The target is a BON domain-containing protein from an unclassified member of the Verrucomicrobiota, and the sequence used may represent just one domain. The binding site spans a helix, the neighboring strands and adjoining loops. The binder is an antibody Fv, numbered sequentially along each chain. All structures and binding effects described here come from computation, not experiment.

Target: MTKAELHIQNHASAFTSQERFRRIRFRADKTGTDSILIEGYVANYDNFHALKEDWEKTNPPCVTNVFVHVDPQR

Starting design: VH: QVQLVQSGAEVKKPGASVKVSCKASGYTFKYSFMNWVRQAPGQGLEWMGWILPFFDSTNYAQKVQGRVTMTADTSTSTAYMDLRSLRSDDTAVYYCARLFEYLDPEDGDPISVWGQGTTVTVSS VL: DIVMTQTPLSLSVTPGQPASISCKSSQSVQEDDGYNYLYWYLQKPGQPPQLLIYEGSNRASGVPDRFSGSGSGTDFTLKISRVEAEDVGIYYCMQARSAKHTFGQGTKVEIK

Here is the predicted structure of the unmutated complex.
Amino acid sequence: MTKAELHIQNHASAFTSQERFRRIRFRADKTGTDSILIEGYVANYDNFHALKEDWEKTNPPCVTNVFVHVDPQR
Amino acid sequence: QVQLVQSGAEVKKPGASVKVSCKASGYTFKYSFMNWVRQAPGQGLEWMGWILPFFDSTNYAQKVQGRVTMTADTSTSTAYMDLRSLRSDDTAVYYCARLFEYLDPEDGDPISVWGQGTTVTVSS
Amino acid sequence: DIVMTQTPLSLSVTPGQPASISCKSSQSVQEDDGYNYLYWYLQKPGQPPQLLIYEGSNRASGVPDRFSGSGSGTDFTLKISRVEAEDVGIYYCMQARSAKHTFGQGTKVEIK
Repeated sequence: MTKAELHIQNHASAFTSQERFRRIRFRADKTGTDSILIEGYVANYDNFHALKEDWEKTNPPCVTNVFVHVDPQR
Repeated sequence: QVQLVQSGAEVKKPGASVKVSCKASGYTFKYSFMNWVRQAPGQGLEWMGWILPFFDSTNYAQKVQGRVTMTADTSTSTAYMDLRSLRSDDTAVYYCARLFEYLDPEDGDPISVWGQGTTVTVSS
Repeated sequence: DIVMTQTPLSLSVTPGQPASISCKSSQSVQEDDGYNYLYWYLQKPGQPPQLLIYEGSNRASGVPDRFSGSGSGTDFTLKISRVEAEDVGIYYCMQARSAKHTFGQGTKVEIK
């Protein structure tokens, strides 16, 4: 199990269990240098800020790539 | 008014590098994806990659992976695309673009805004 | 990468007649929630592209209602009910289901 996979296993459910992050998914990229991919949508900029701040507090062990859009209809 | 203004045309030799700038105004630059799309003469659109400044997150098309770096300066609302090891088939118009994102989370419809394009010519 | 295939690649239309452009993806561009991450752009001569249709079927602001998009999953169609001179240009579909976006080859629409 990579550092990315373990970190996702330990922390992702604290995010995906929240309504504001219900459209957020976490994946590990195992090719080349290990990285974490966060994908999905948040409804507004406050949720975008919360995602960034709360994720950084988990102290990710590797680069986090983010493919998340602000879309009020999601 | 959302506006994307790109740097001027460039003529380069094979093996050189080019850095194109894209200055954004009229929206909150750091929260939106900035895409780069190129178009070779007489050809279709080719997506090159994007940067999401708030997270300093990038993704690149496989064809240019390893030769491109996309960066952003949120203090000047300017995105940059640096393409290295240029070859003749990199000759194209390079666009920065917001492809389909909302200006404001409460807007009903997404918009698309493209820069005016930067012509990069690679010839020996 | 998701490959986007447009047909036809070129279309010559008598003014006032309809036009139809197909876009097929090598993988579904529809999310589990039913949304289609499929977009149509028009590039008029000498201009950057502009958004016409988002999420498969929604007209962008300011786009005339003679333009309509339909389809889901892997098969999408752009229709112009009555082609006008200002509709001349190259039409592209694009998918954003993947972080790596891809465009179709383009369909050139001309007036004959």

Each step alters the template, meaning the best design so far, and is compared with it.

Step 1 pairs heavy-chain F54Y with light-chain Y37F. Heavy-chain Phe54, in CDR-H2, lies against the target's Phe48, His49 and Lys52, while light-chain Tyr37, in CDR-L1, contacts target Tyr41 and hydrogen-bonds to Arg74. The variant scores far below the template and is dropped. It cannot be placed reliably on the target, so its contacts are unknown. Adding a hydroxyl beside the helix or removing one beside Arg74 could be responsible.

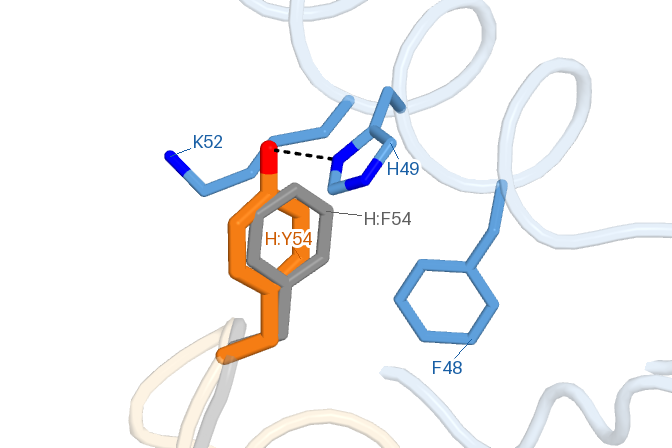
Heavy-chain F54Y near target Phe48, His49 and Lys52, with the old side chain gray, the new one orange and target residues blue. The close-ups each come from a single predicted structure, whose polar contacts are dashed; the text counts only contacts that most of the models share.

Step 2 introduces heavy-chain L103P and light-chain A99P. The backbone of heavy-chain Leu103, in CDR-H3, hydrogen-bonds to target Tyr45, and light-chain Ala99, in CDR-L3, touches target Phe67. The pair ranks higher and becomes the template. Pro103 has no stable contact, and CDR-H3 loses several others, but Pro99 reaches target Leu37 as well as Phe67. Added nonpolar packing or stiffer loops may outweigh the losses, though neither proline can be credited alone.

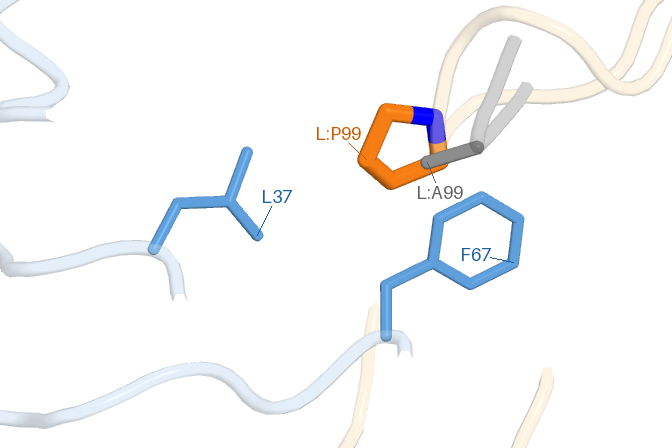
Light-chain A99P beside target Leu37 and Phe67.

Step 3 makes the single swap light-chain H101Y, at a CDR-L3 histidine resting on target Phe67. It is predicted to be helpful and is kept. Tyr101 has the same partner, while light-chain Pro99 loses touch with Leu37. The larger ring probably covers the hydrophobic Phe67 better.

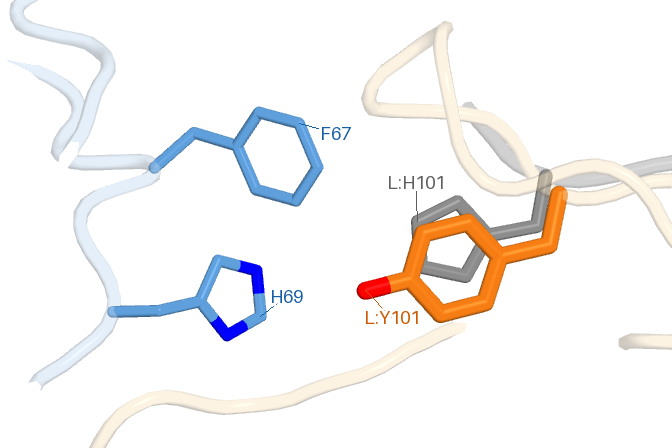
Light-chain H101Y with target Phe67 and His69.

Step 4 combines heavy-chain F55W and light-chain Y37D. Heavy-chain Phe55 contacts the target's Phe48, Lys52 and Val66, and light-chain Tyr37 packs against and hydrogen-bonds to target Tyr41 and Arg74. The result scores above the template and replaces it. The new indole retains the old partners and adds the target's Ile38, Leu51 and Trp55, apparently filling a hydrophobic patch between helix and strands. Asp37 forms a salt bridge with Arg74, and light-chain Glu31 gains a hydrogen bond to Tyr41. Both swaps plausibly contribute.

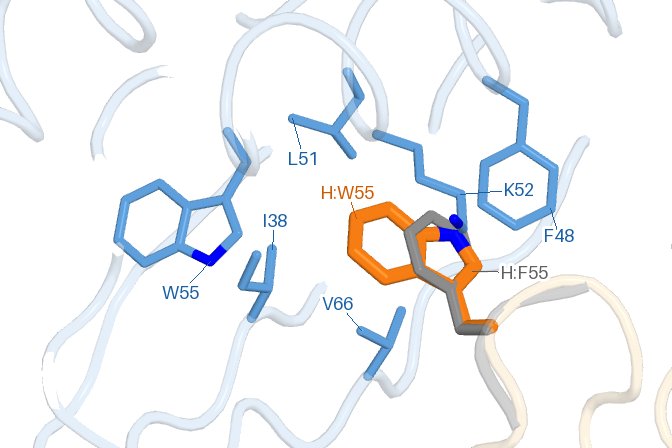
Heavy-chain F55W among target Ile38, Phe48, Leu51, Lys52, Trp55 and Val66.

Step 5 tests heavy-chain F33V with light-chain E31Y. Heavy-chain Phe33, in CDR-H1, covers target Phe67, Val68 and His69, while light-chain Glu31 hydrogen-bonds to target Tyr41 and pairs with Arg74. This design ranks much lower and is discarded. Val33 only grazes His69. The new tyrosine contacts Tyr41 and hydrogen-bonds to the backbone of target Arg23, but it cannot form a salt bridge. Lost strand coverage and lost charge pairing are both likely costs.

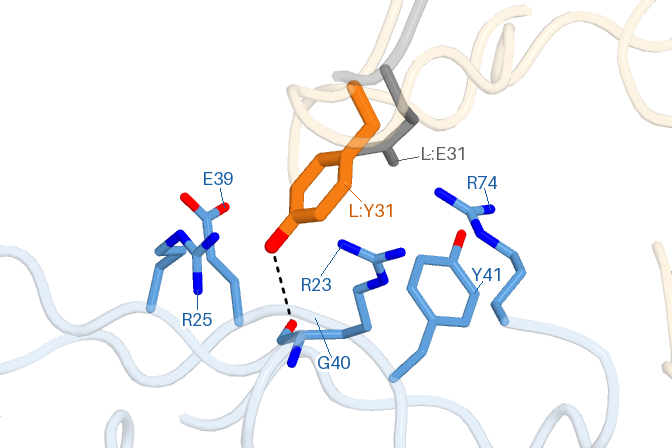
Light-chain E31Y with target Arg23, Arg25, Tyr41 and Arg74.

Step 6 is heavy-chain D109E, at a CDR-H3 position with no lasting target contact. The swap is predicted to be harmless but no improvement, so the template stands. Glu109 also stays clear of the target, and although a few contacts shift elsewhere, a longer side chain with the same charge seems to matter little here.

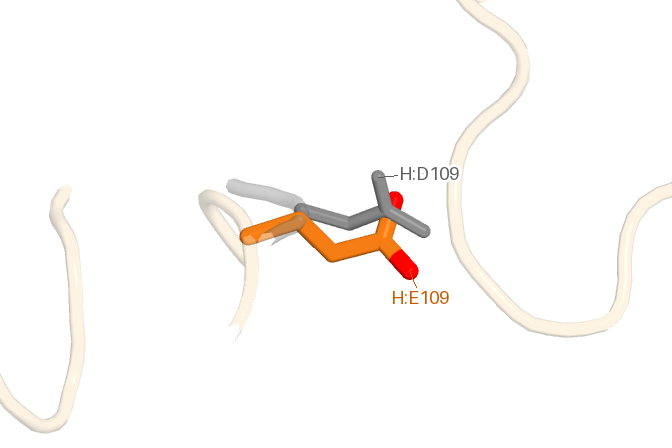
Heavy-chain D109E, with no target residue near enough to be drawn.

Step 7 applies heavy-chain W55E and light-chain E55Y. Heavy-chain Trp55 occupies the patch around target Ile38, Phe48 and Leu51. Light-chain Glu55, in CDR-L2, forms a salt bridge with target Arg74 but sits near the like-charged Asp71. The combination falls far below the template and is rejected. The new glutamate pairs with target Lys52 but misses Ile38, Leu51 and Trp55. The new tyrosine hydrogen-bonds to Asp71 and touches Arg74 without a salt bridge. These polar gains apparently cannot repay the lost hydrophobic burial and Arg74 pairing.

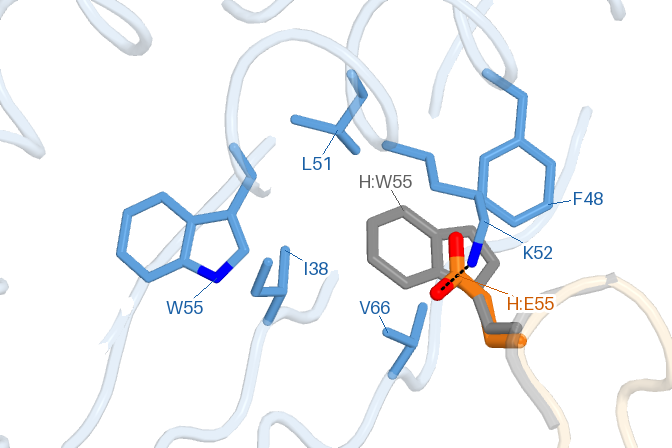
Heavy-chain W55E among target Ile38, Phe48, Leu51, Lys52, Trp55 and Val66.

Step 8 makes the adjacent heavy-chain swaps F54Y and W55M. Phe54 lies along target Phe48, His49 and Lys52, and the tryptophan extends to the target's Ile38, Leu51 and Trp55. Together the swaps are predicted to be very harmful, and neither is kept. Tyr54 holds the same partners, whereas Met55 reaches only Phe48, Lys52 and Val66. Methionine may be too slender for the patch, but F54Y, also present in step 1, could share the blame.

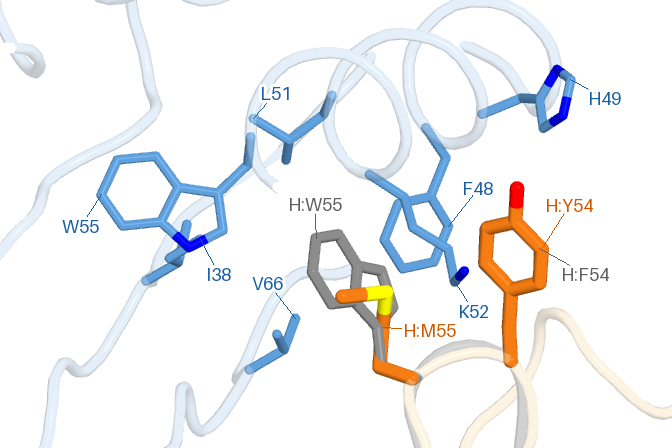
Heavy-chain W55M and F54Y with target Ile38, Phe48, His49, Leu51, Lys52, Trp55 and Val66.

Step 9 joins heavy-chain W55F, restoring the original residue at the hydrophobic patch, with light-chain S98Q, at a serine that just brushes target Phe67. The variant ranks lower, leaving the template unchanged. Gln98 is as peripheral as the serine, while Phe55 gives up the target's Ile38, Leu51 and Trp55. The smaller ring is the likelier cause, suggesting that reach matters here beyond aromatic character.

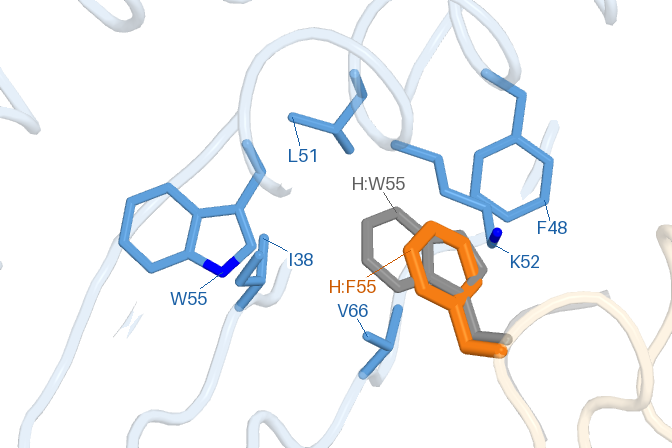
Heavy-chain W55F among target Ile38, Phe48, Leu51, Lys52, Trp55 and Val66.

Step 10 introduces heavy-chain F33Y and E101D. Phe33 spans target Phe67, Val68 and His69, and Glu101 lightly touches His69. The design scores below the template and is set aside. Tyr33 hydrogen-bonds to the Val68 backbone but leaves Phe67, and Asp101 has no persistent contact. CDR-H2 also loses contacts, including the hydrogen bond from heavy-chain Ser57 to the backbone of target Val66. Accommodating the hydroxyl may shift the heavy chain out of its best fit.

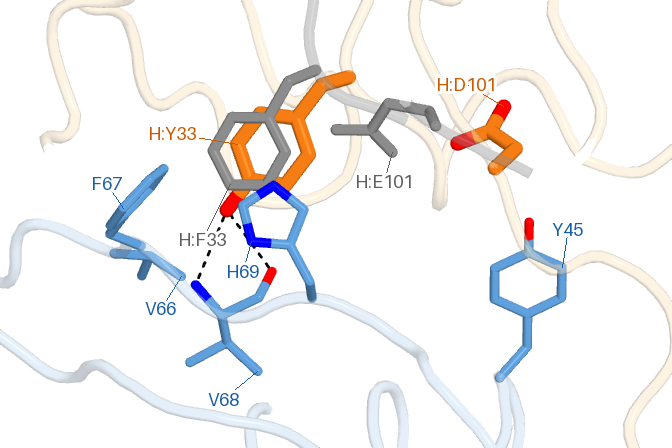
Heavy-chain F33Y and E101D with target Tyr45, Val66, Phe67, Val68 and His69.

Step 11 pairs heavy-chain Y31P and E106D. Tyr31, in CDR-H1, contacts target Tyr45 and His49 and hydrogen-bonds to the latter, while Glu106 grazes target Pro72. The ranking drops sharply, and the pair is not adopted. Pro31 retains only Tyr45, and Asp106 makes no stable contact. Losing the hold on His49 is the more probable cause, and proline may also distort the loop.

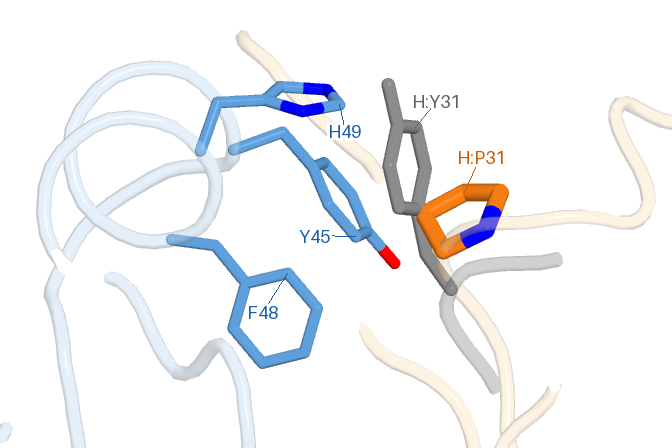
Heavy-chain Y31P beside target Tyr45, Phe48 and His49.

Step 12 is heavy-chain F100W, at a CDR-H3 ring lying against target His69. It scores level with the template, which is retained. Trp100 contacts His69 and finds no new partner, so the extra bulk appears to have nothing to fill.

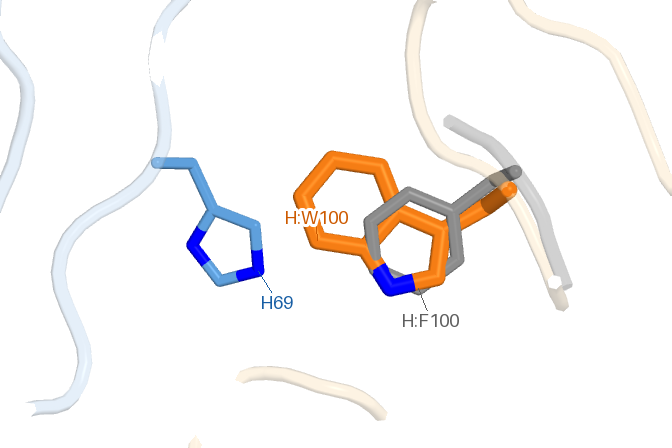
Heavy-chain F100W next to target His69.

Step 13 combines heavy-chain T28K and F33Y. Thr28 makes slight contact with target Tyr45, and Phe33 covers target Phe67 through His69. The pair is predicted to be harmful and is dropped. Lys28 settles against Tyr45, and Tyr33 again trades Phe67 for a hydrogen bond to the Val68 backbone. Heavy-chain Tyr31 loses His49, and heavy-chain Leu52 loses Val66. The resemblance to step 10 implicates F33Y, although it is never tested alone.

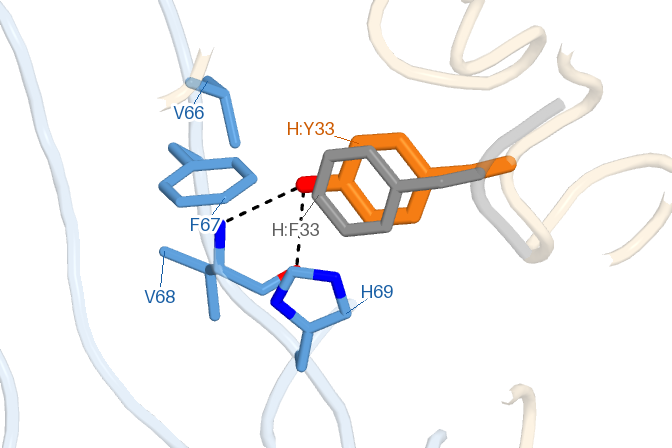
Heavy-chain F33Y with target Val66, Phe67, Val68 and His69.

Step 14 changes CDR-H3 with heavy-chain F100N and Y102R. Phe100 rests on target His69, and Tyr102 on target Asp71. The variant ranks higher and becomes the template. Asn100 scarcely reaches His69, but Arg102 keeps the Asp71 contact and adds a salt bridge. Light-chain Asp32 also pairs with target Arg23, while heavy-chain Pro105 loses target Tyr45 and Val70. Complementing the charge of Asp71 is the most plausible benefit, though the swaps are not separated.

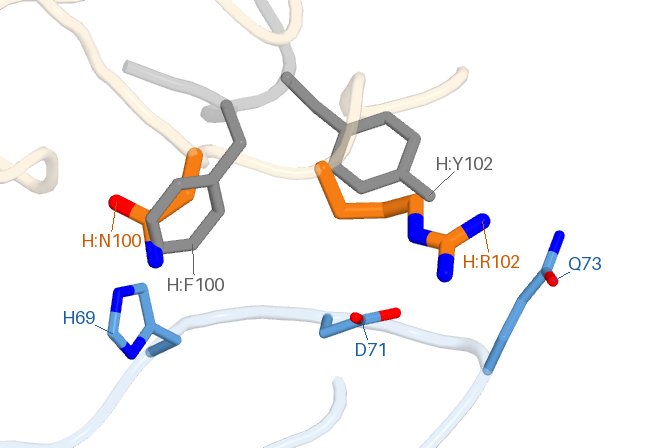
Heavy-chain Y102R and F100N with target His69, Asp71 and Gln73.

Step 15 tests heavy-chain E101S with light-chain P99Y. Heavy-chain Glu101 is marginally in contact with target His69, and light-chain Pro99 sits against target Phe67. The result scores below the template and is not carried forward. Ser101 has no lasting contact, and Tyr99 touches both Leu37 and Phe67. Elsewhere, light-chain Asp32 loses its salt bridge to Arg23, and heavy-chain Tyr31 leaves Phe48. The local contacts do not explain the decline, which may reflect these indirect losses or a looser CDR-L3.

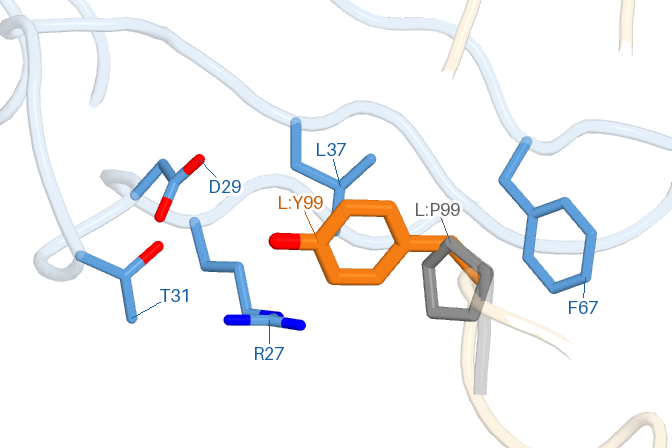
Light-chain P99Y with target Arg27, Leu37 and Phe67.

Step 16 makes light-chain Y35W and A96L. Tyr35 lies against target Arg74, and Ala96 is at the fringe of target Phe67. The ranking is essentially unchanged, and the template stays. Trp35 and Leu96 reproduce the old contacts, so the larger side chains seem tolerated without adding useful surface.

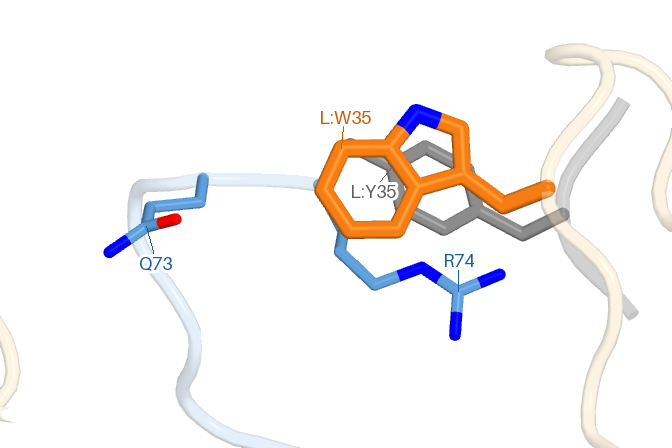
Light-chain Y35W beside target Gln73 and Arg74.

The best design is the one from step 14, which ranks far above the start and has a confidently predicted interface. It carries heavy-chain F55W, F100N, Y102R and L103P, with light-chain Y37D, A99P and H101Y.

Final design: VH: QVQLVQSGAEVKKPGASVKVSCKASGYTFKYSFMNWVRQAPGQGLEWMGWILPFWDSTNYAQKVQGRVTMTADTSTSTAYMDLRSLRSDDTAVYYCARLNERPDPEDGDPISVWGQGTTVTVSS VL: DIVMTQTPLSLSVTPGQPASISCKSSQSVQEDDGYNDLYWYLQKPGQPPQLLIYEGSNRASGVPDRFSGSGSGTDFTLKISRVEAEDVGIYYCMQARSPKYTFGQGTKVEIK

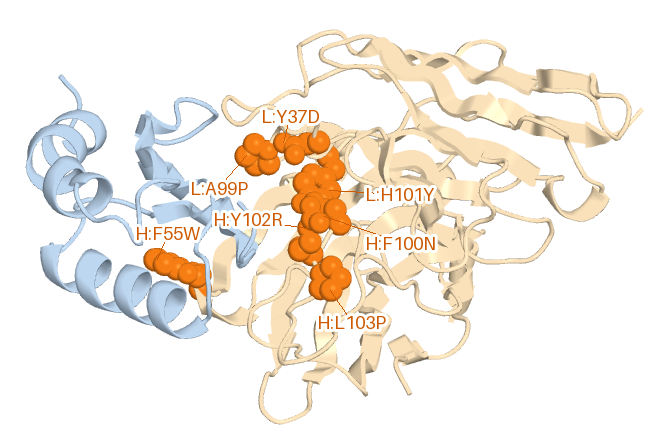
The whole final complex, with the target pale blue, the binder pale orange and side chains that differ from the start as orange spheres.

Overall, the predictions favor an aromatic core with complementary charges at its edge. The target's patch of Ile38, Phe48, Leu51, Lys52, Trp55 and Val66 is best served by tryptophan at heavy-chain 55, flanked by Phe54 and Leu52. Heavy-chain Tyr31 supplies a ring and a hydrogen bond for target Tyr45 and His49. The strand around target Phe67 favors close nonpolar cover from heavy-chain Phe33 and Trp50 and light-chain Pro99 and Tyr101, the last being the only gain traced to a single swap. Target Arg23, Arg25 and Arg74 suit acidic side chains, supplied by light-chain 31, 32, 33, 37 and 55, while target Asp71 suits arginine at heavy-chain 102.

The same predictions argue against shrinking heavy-chain 31, 33 or 55, adding a hydroxyl at heavy-chain 33 or 54, or replacing the light-chain acids near Arg74 with tyrosine, although these warnings rest on paired swaps. Extra bulk that reaches no new target surface, as at heavy-chain 100 or light-chain 35 and 96, brings no predicted gain.